# Reading a minibinder's interface with a COQ10 START domain protein

The target is the coenzyme Q-binding protein COQ10 START domain-containing protein from a Chromatiales bacterium, possibly just one domain of it.

Target sequence: MIAGIVAFCPVQSAEIASLDVDYREGRVYISADILIAAPRADVFKALSDYDQFSELSERYVESRFVEPADGAPRIYTEVEGCILFFCRNVKRHARLELDEPERIVAIAEPENSDLEYGREEWLLKSVPAGTQLLYTHVMDPDFWVPPVIGIWAIRRVLSRDALSAAWRLEKMALRVDVGNTGSMEQAGER

Starting minibinder: NEELIRILKSQIKFFKAVRKFAKEQLEEAKKNGDEEAIDDYADFVEFLGAVIKSLKEKLKEAQQ

Structure prediction before any mutation:
């Protein structure tokens, strides 16, 4: 029948344990609990490499380091999400606070962002199956978010993207682990 | 109180109208075979149903 299909079932174990979106007092609260089947150090290196972050999801139109300020690393990210008839593009400049290998914090600079406030945090814990990622993002967009419908839209967009993004992060982390010899994975990365 | 009751009734009317629109769009998506839109609109309709139910419960409490 189809021998080629049997030969190609890659072993991926990335999982989304939870994903929640809430709206309280004019702010959007996003949280996720994600399992990545890769060592914490490798996940941290992949997750903190913002020049390659757009490989995680098509929602990242652009992601890169920019000129540091006051001795702190800084990033630019541009994220676009569409659901039904709603599309939003969110541009962000942020200062990074890194505590390798366990924590990444990005603090939005409101003067150069579509956010009046934004704090994004990744907390990484080693677990038997690999790495548990605890993600939070608290933001105050400078555009109006309908409280009920907008939260549904945000949650839906993130839910559709989350597993694929986790899988790509896992693959990227495993390439870091084998970096000098793992360059042949390009055919599977479209 | 009377103001809360007025607000709840207005919200219920609004979300019922949005749900009716979403149901119409779901049927259009089915005609087009747009599986992603079908999935999204079906979830949206269900979500709006839960919102309306919650508001109706609050309205019942406010009318006592």
């Amino acid at each position: 029948m189809i021998a080629g299909i049997v030969a190609f079932c890659p072993v991926q174990s990335a999982e989304i344990a939870s994903l929640d979106v809430d709206y309280r007092e004019g702010r959007v609260y996003i949280s996720a609990d994600i399992l990545i089947a890769a060592p914490r150090a490798d996940v941290f290196k992949a997750l903190s490499d913002y020049d390659q972050f757009s490989e995680l999801s098509e929602r990242y139109v652009e992601s890169r380091f920019v000129e540091p300020a006051d001795g702190a690393p800084r990033i630019y990210t541009e994220v676009e999400g569409c659901i039904l008839f709603f599309c939003r593009n969110v541009k962000r400049h942020a200062r990074l606070e890194l505590d390798e290998p366990e924590r990444i914090v990005a603090i939005a600079e409101p003067e150069n962002s579509d956010l009046e406030y934004g704090r994004e945090e990744w907390l990484l814990k080693s677990v038997p199956a690999g790495t548990q990622l605890l993600y939070t993002h608290v933001m105050d967009p400078d555009f109006w978010v309908p409280p009920v419908i907008g939260i549904w839209a945000i949650r839906r967009v993130l839910s559709r993207d989350a597993l694929s993004a986790a899988w790509r992060l896992e693959k990227m982390a495993l390439r870091v682990d084998v970096g000098n010899t793992g360059s042949m994975e390009q055919a599977g990365e479209r | 109180n009377e103001e809360l009751i007025r607000i709840l009734k207005s919200q219920i009317k609004f979300f019922k109208a949005v749900r009716k629109f979403a149901k119409e769009q779901l049927e259009e998506a089915k005609k087009n075979g747009d599986e992603e839109a079908i999935d999204d609109y079906a979830d949206f309709v269900e979500f709006l149903g839960a919102v309306i139910k919650s508001l109706k419960e609050k309205l019942k409490e406010a009318q006592q």

The site comprises Ile83 on a strand, Leu84, Phe85, Pro147 and Val148 in loops, and the helical residues Ile149, Trp152, Arg156 and Arg160. The two-helix binder has 64 residues, so every higher number belongs to the target. All structures and outcomes here come from computation, not experiment.

## 1. Phe14Leu + Phe44Tyr + Phe47Met

Binder Phe14, on helix 1, grazes the target's Ile149. On helix 2, Phe44 rests against Ile149 and Trp152, and Phe47 against Val148 and Trp152. Which should bind more strongly, this candidate or the starting design?

The starting design, by a wide predicted margin. The candidate has no reliable placement, perhaps because a new hydroxyl and the loss of two rings disturb hydrophobic packing.

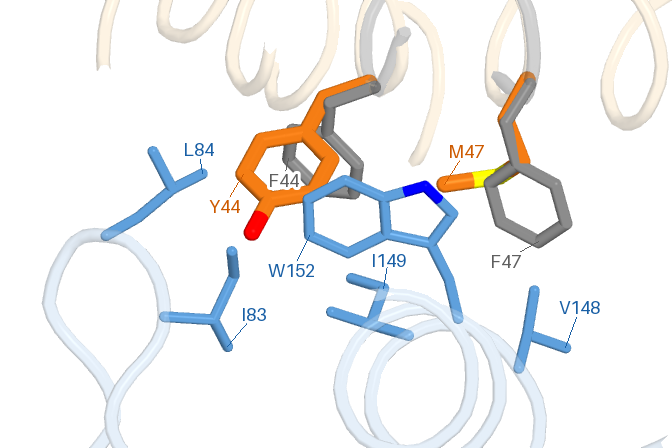
Phe44Tyr and Phe47Met are overlaid on the earlier pose near Val148, Ile149 and Trp152, with old side chains gray, new ones orange and target residues blue. Only one of the repeated predictions is pictured each time, with dashes for its possible hydrogen bonds; the text goes by what most predictions agree on, which may be fewer bonds.

## 2. Glu36Ser + Asp40Asn

On helix 2, Glu36 forms a salt bridge with Arg160, while Asp40 pairs with both Arg156 and Arg160 and touches Ile83 and Leu84. Would these mutations compromise the binder's hold?

Yes, the predicted hold weakens. Ser36 hardly reaches Arg160, and Asn40 keeps its packing but offers Arg156 only a hydrogen bond. Losing the salt bridges is the likely cost.

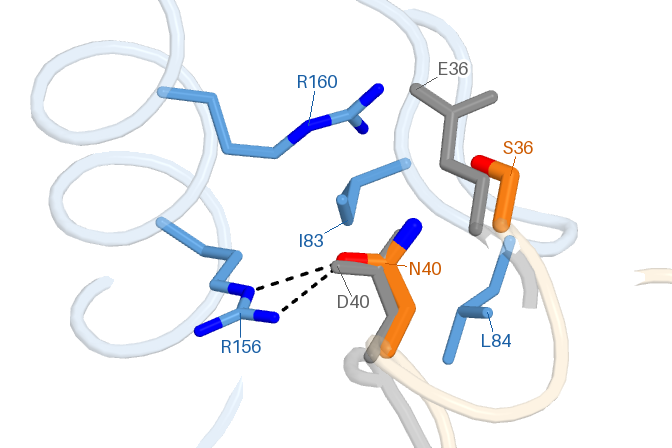
Asp40Asn and Glu36Ser appear with target Ile83, Leu84, Arg156 and Arg160.

## 3. Phe15Tyr + Phe44Leu

Phe15, on helix 1, lies against Val148 and Ile149, and Phe44 against Ile149 and Trp152. Is changing them bad news for binding?

No, predicted binding rises, and this becomes the best design so far. Tyr15 keeps both contacts, while Leu44 keeps only Trp152. Leucine may fit the space more comfortably, but the contacts alone do not explain the gain.

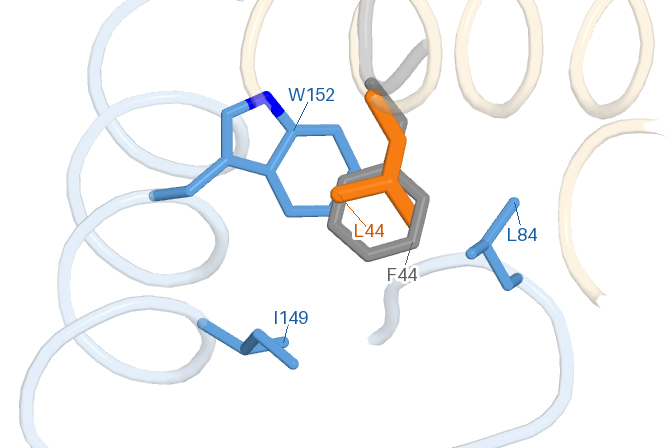
Phe44Leu is shown beside target Leu84, Ile149 and Trp152.

## 4. Glu36Tyr + Asp40Gln

Glu36 pairs with Arg160, and Asp40 with both arginines while touching Ile83 and Leu84. Does this candidate or the best design so far bind more strongly?

The best design so far is predicted to be far stronger. The candidate finds no convincing position, plausibly because neutral side chains cannot balance the arginines' charge.

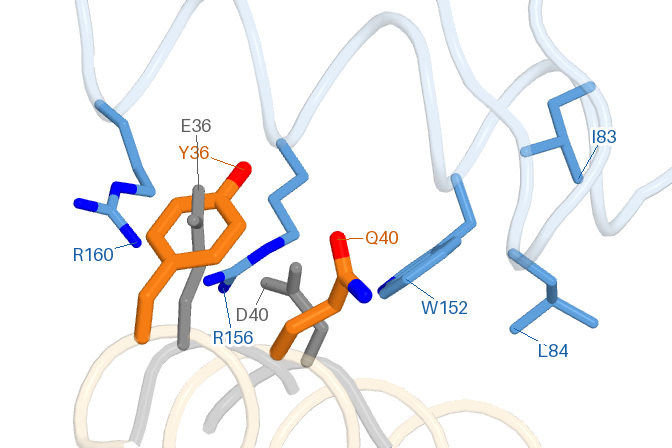
Asp40Gln and Glu36Tyr appear with target Ile83, Leu84, Arg156 and Arg160.

## 5. Phe21Trp + Asp43Tyr

Phe21, on helix 1, touches Phe85. Asp43, on helix 2, hydrogen-bonds to Trp152 and lies against Arg156 in a salt bridge. Would larger aromatics here loosen the hold?

Yes, the computed hold is far weaker, with no dependable bound structure. Tyrosine probably cannot replace aspartate's compact, charged link to two target residues, though Trp21 may also contribute.

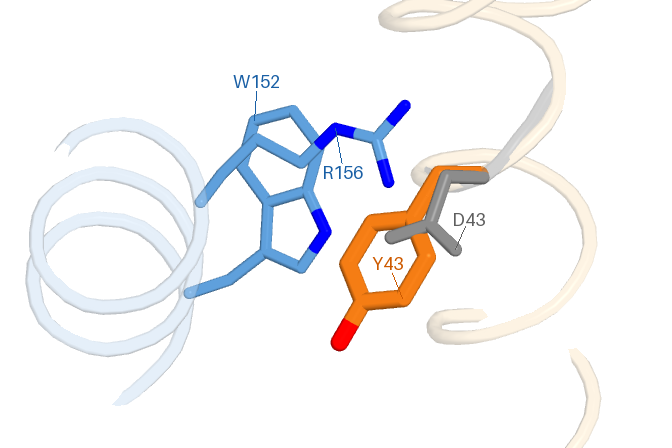
Asp43Tyr is overlaid on the earlier pose beside target Trp152 and Arg156.

## 6. Asp43Ser + Val51Met

Asp43 links Trp152 and Arg156, while Val51, farther along helix 2, just brushes Val148. Is this pair bad news for binding?

Yes, predicted binding suffers greatly, and the binder's placement becomes uncertain. Serine is small, so its failure alongside tyrosine's suggests that the missing carboxylate matters, although neither is tested alone.

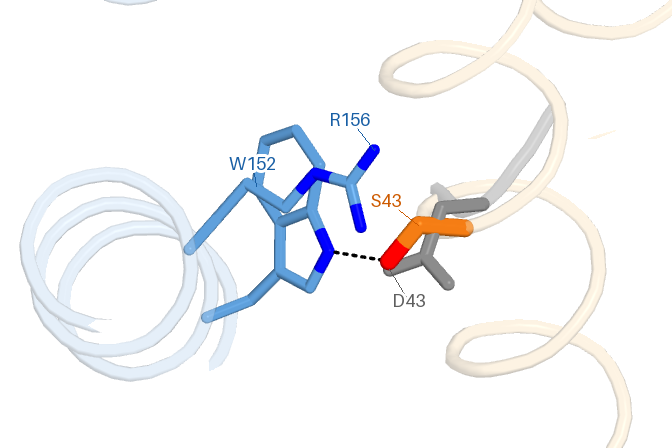
Asp43Ser is shown with target Trp152 and Arg156.

## 7. Ala37Met + Val51Phe

Toward opposite ends of helix 2, Ala37 skims Leu84 and Val51 skims Val148. Which binds more strongly, the candidate or the best design so far?

The candidate is predicted to be stronger, and both mutations carry forward. Met37 settles against Leu84 and Phe85, and Phe51 against Val148. Binder Leu48 gains contact with Ile149, while Asp39 loses its salt bridge to Arg156. The larger hydrophobic side chains probably fill space their predecessors leave open.

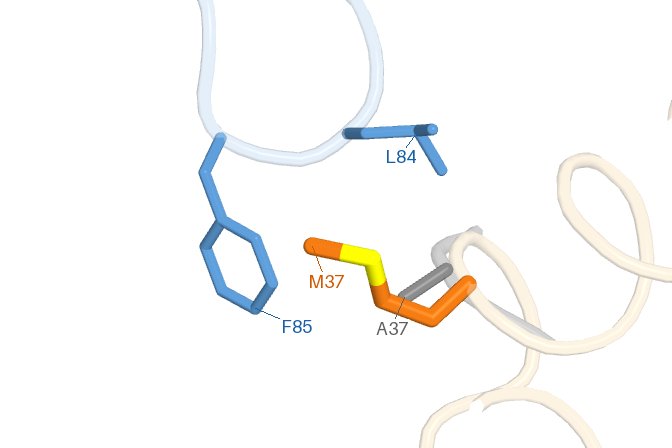
Ala37Met is shown beside target Leu84 and Phe85.

## 8. Tyr15Ile + Leu44Ile

Tyr15 now rests on Val148, and Leu44 on Trp152. Would two isoleucines compromise the hold?

Yes, the modelled hold weakens sharply, leaving no trustworthy pose. Isoleucine branches next to the backbone, which may give it the wrong shape for these helical positions despite its hydrophobicity.

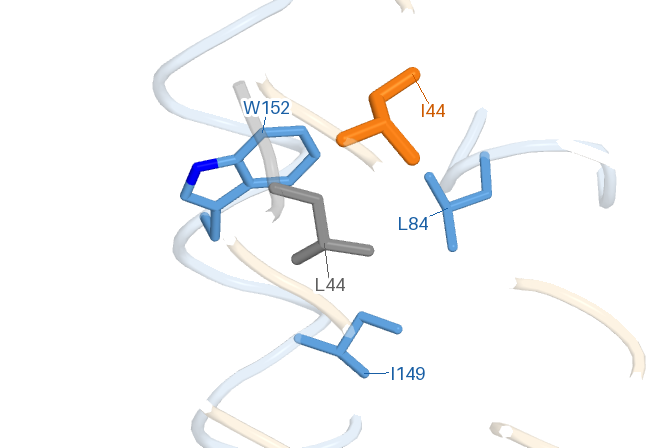
Leu44Ile appears with target Leu84, Ile149 and Trp152.

## 9. Gln25Lys + Leu44Phe + Ser54Asp

Leu44 touches Trp152, whereas Gln25 on helix 1 and Ser54 on helix 2 make no lasting target contact. Do these mutations spell trouble for binding?

Yes, predicted binding falls. Phe44 reaches Leu84, Ile149 and Trp152, but Leu48 loses Ile149, and Lys25 and Asp54 remain unengaged. The ring may crowd its neighbors: touching more residues need not mean fitting better.

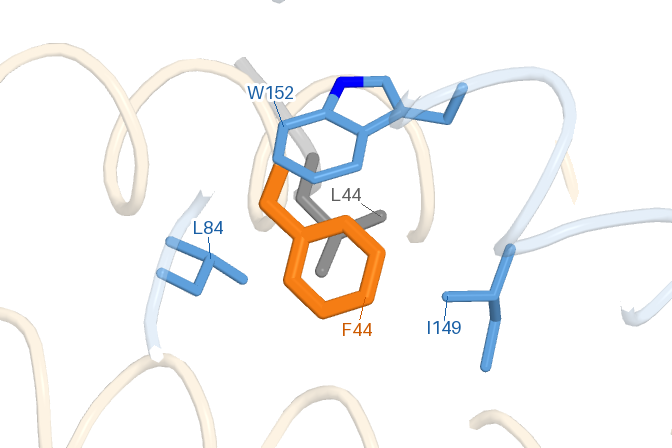
Leu44Phe is shown with target Leu84, Ile149 and Trp152.

## 10. Ala17Gly + Lys58Gln

Neither Ala17 on helix 1 nor Lys58 on helix 2 consistently touches the target. How does this candidate rank against the best design so far?

Their predicted binding looks equivalent, and the mutations are not kept. Neither new residue engages the target. Leu48 loses Ile149 here too, suggesting that this contact alone does not decide an outcome.

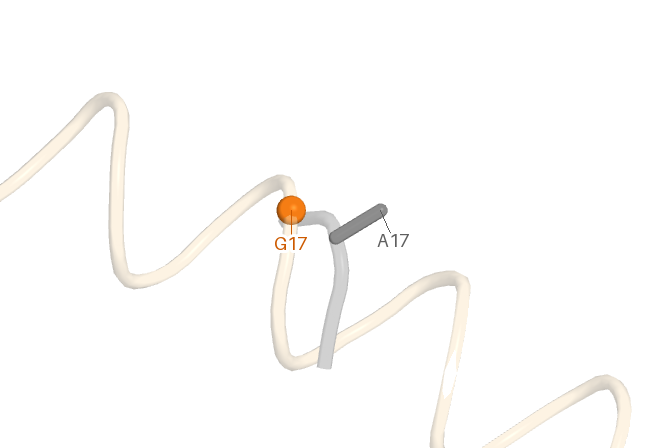
Ala17Gly is shown with no target residue near enough to draw.

## 11. Tyr15Phe + Asp40Gly

Tyr15 touches Val148, and Asp40 sits against Ile83 and Leu84 while pairing with both arginines. Would these mutations undermine the hold?

Yes, the predicted loss is large, and no clear binding position emerges. Phe15 is compatible with the starting interface, so suspicion falls on glycine, which removes charge and packing and tends to destabilize helices.

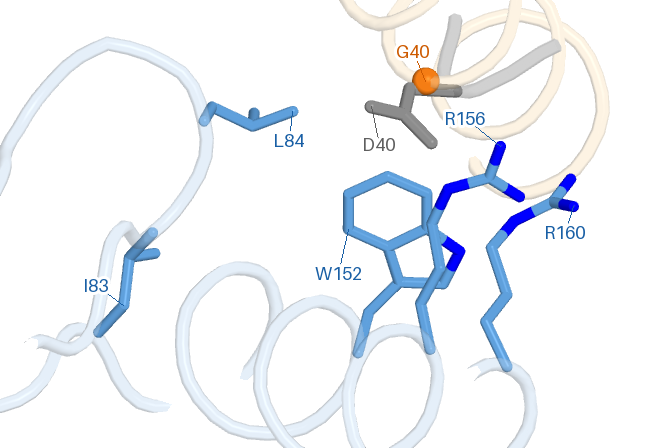
Asp40Gly appears with target Ile83, Leu84, Arg156 and Arg160.

## 12. Glu27Ala + Glu36Arg + Tyr41Trp

Glu27, on helix 1, has no regular target partner. On helix 2, Glu36 pairs with Arg160 and Tyr41 leans on Leu84. Is this trio bad news for binding?

No, computed binding rises, and all three carry forward. Trp41 covers both Leu84 and Phe85, Ala27 stays out of contact, and Arg36 puts a positive charge near Arg160. The broader ring may outweigh that expected repulsion, but no mutation can be credited individually.

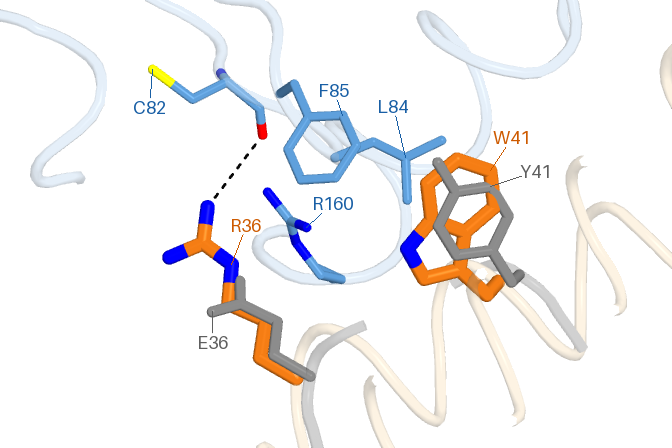
Tyr41Trp and Glu36Arg appear with target Leu84, Phe85 and Arg160.

## 13. Arg36Tyr + Asp39His + Asp43His

Along helix 2, Arg36 sits near Arg160, Asp39 has a backbone hydrogen bond with Arg156, and Asp43 links Trp152 and Arg156. Is binding stronger with these mutations or without?

It is predicted to be far stronger without them. The candidate cannot be placed reliably. Histidine is bulkier than aspartate and mostly neutral, so it probably partners Arg156 poorly.

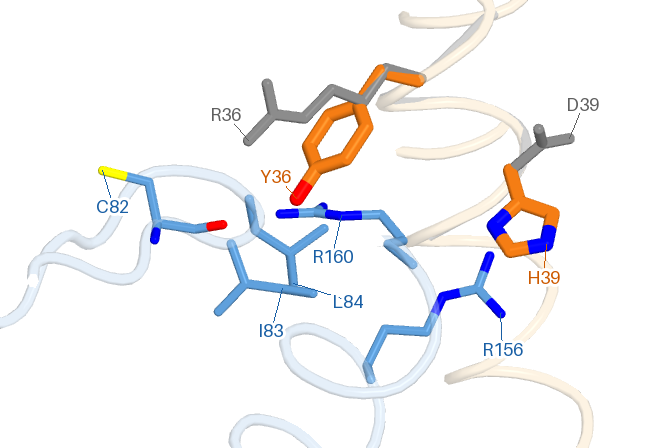
Arg36Tyr and Asp39His are overlaid on the earlier pose near target Ile83, Arg156 and Arg160.

## 14. Trp41Tyr + Leu44Phe

Trp41 covers Leu84 and Phe85, and Leu44 meets Trp152. Would restoring the starting residues compromise the hold?

Yes, a weaker hold is predicted. Tyr41 still touches both loop residues, and Phe44 adds Ile149 as Leu48 loses it. This echoes candidate 9 and suggests crowding at position 44, although the smaller ring at 41 may also matter.

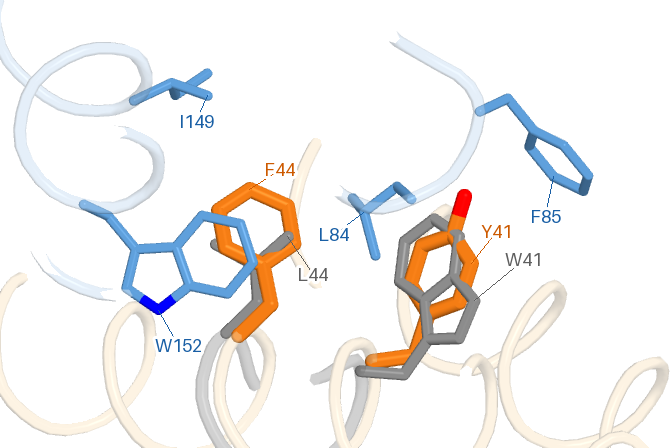
Leu44Phe and Trp41Tyr appear with target Leu84, Phe85, Ile149 and Trp152.

## 15. Leu44Ala + Phe51Ile

Leu44 lies against Trp152, and Phe51 against Val148. Is shrinking both bad news for binding?

Yes, predicted binding drops steeply, with no credible bound arrangement. The shorter side chains probably leave gaps against the target's hydrophobic surface.

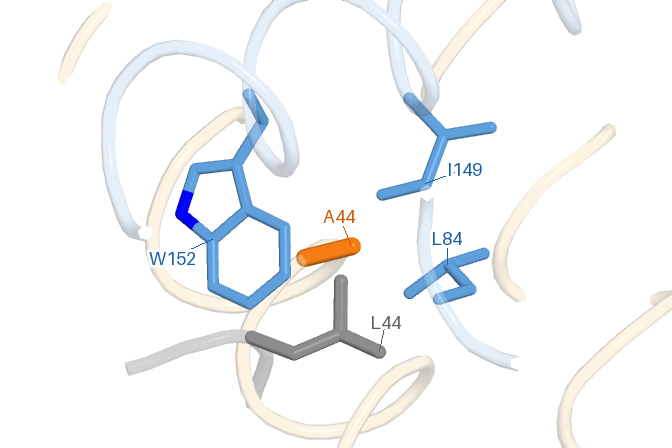
Leu44Ala is shown beside target Leu84, Ile149 and Trp152.

## 16. Gln25Lys + Arg36Glu + Leu44Phe

Gln25 now touches Phe85, Arg36 is near Arg160, and Leu44 meets Trp152. Which binds more strongly, this candidate or the best design so far?

The best design so far keeps the predicted advantage. Glu36 restores the salt bridge to Arg160, but Lys25 loses Phe85, and Phe44 again takes over Ile149 from Leu48 while touching Trp152. The restored charge pair apparently cannot offset the altered packing.

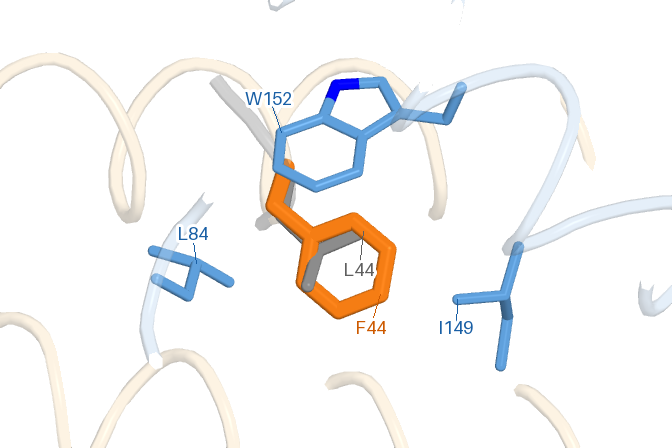
Leu44Phe appears among target Leu84, Ile149 and Trp152.

## 17. Phe47Met + Leu48Met

On helix 2, Phe47 spans Val148 and Trp152, and Leu48 touches Ile149. Would two methionines loosen the hold?

Yes, the expected hold is much weaker, and the pose is unresolved. Flexible methionines may not reproduce the firm surface of a ring and a branched chain. Phe47Met also features in candidate 1, but never alone.

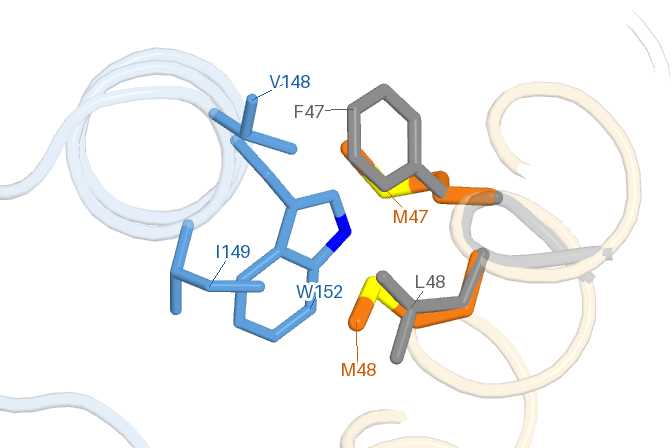
Phe47Met and Leu48Met are overlaid on the earlier pose beside target Val148, Ile149 and Trp152.

## 18. Asp43Tyr + Phe51Arg

Asp43 engages Trp152 and Arg156, while Phe51 rests on Val148. Do these mutations spell trouble for binding?

Yes, modelled binding suffers badly, and no reliable complex emerges. Both are plausible causes: one removes a salt bridge, and the other brings a charge to a hydrophobic contact.

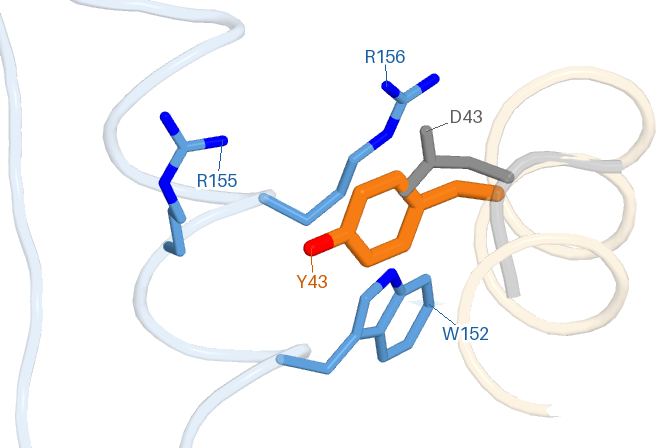
Asp43Tyr is overlaid on the earlier pose near target Trp152, Arg155 and Arg156.

## What this target wants from a binder

Candidate 12 is the overall best, with a confidently modelled interface and far better predicted binding than the start. It carries Phe15Tyr + Glu27Ala + Glu36Arg + Ala37Met + Tyr41Trp + Phe44Leu + Val51Phe.

Final sequence: NEELIRILKSQIKFYKAVRKFAKEQLAEAKKNGDERMIDDWADLVEFLGAFIKSLKEKLKEAQQ

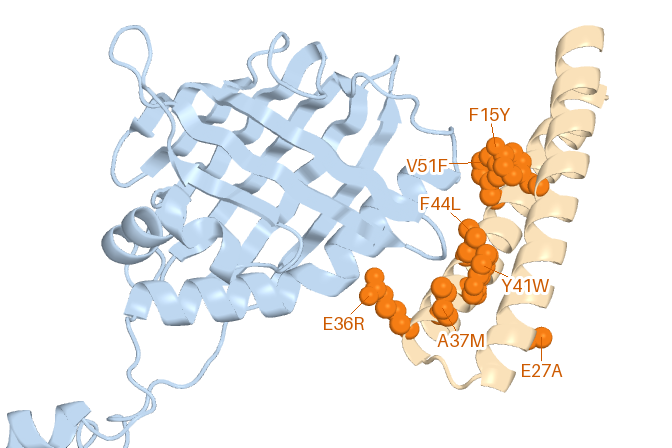
The final complex shows the target in pale blue and the binder in pale orange, with side chains that differ from the start as orange spheres.

Every candidate combines mutations, so preferences at single positions remain inferences. The predictions favor an interface carried mainly by binder helix 2, with large hydrophobic side chains toward both ends. Met37 and Trp41 cover the target's Leu84 and Phe85, while Phe47, Leu48 and Phe51 cover the patch formed by Val148, Ile149 and Trp152. From helix 1, Gln25 joins the first group and Tyr15 the second.

Between them, the predictions favor leucine at 44 against Trp152, and short acids at 40 and 43. Asp40 pairs with Arg156 and Arg160, and Asp43 links Arg156 with Trp152. The salt bridges from positions 36 and 39 appear dispensable.

The predictions argue against removing the charge at 40 or 43, placing an aromatic, isoleucine or alanine at 44, trading the ring at 47 for methionine, or bringing a charge to 51.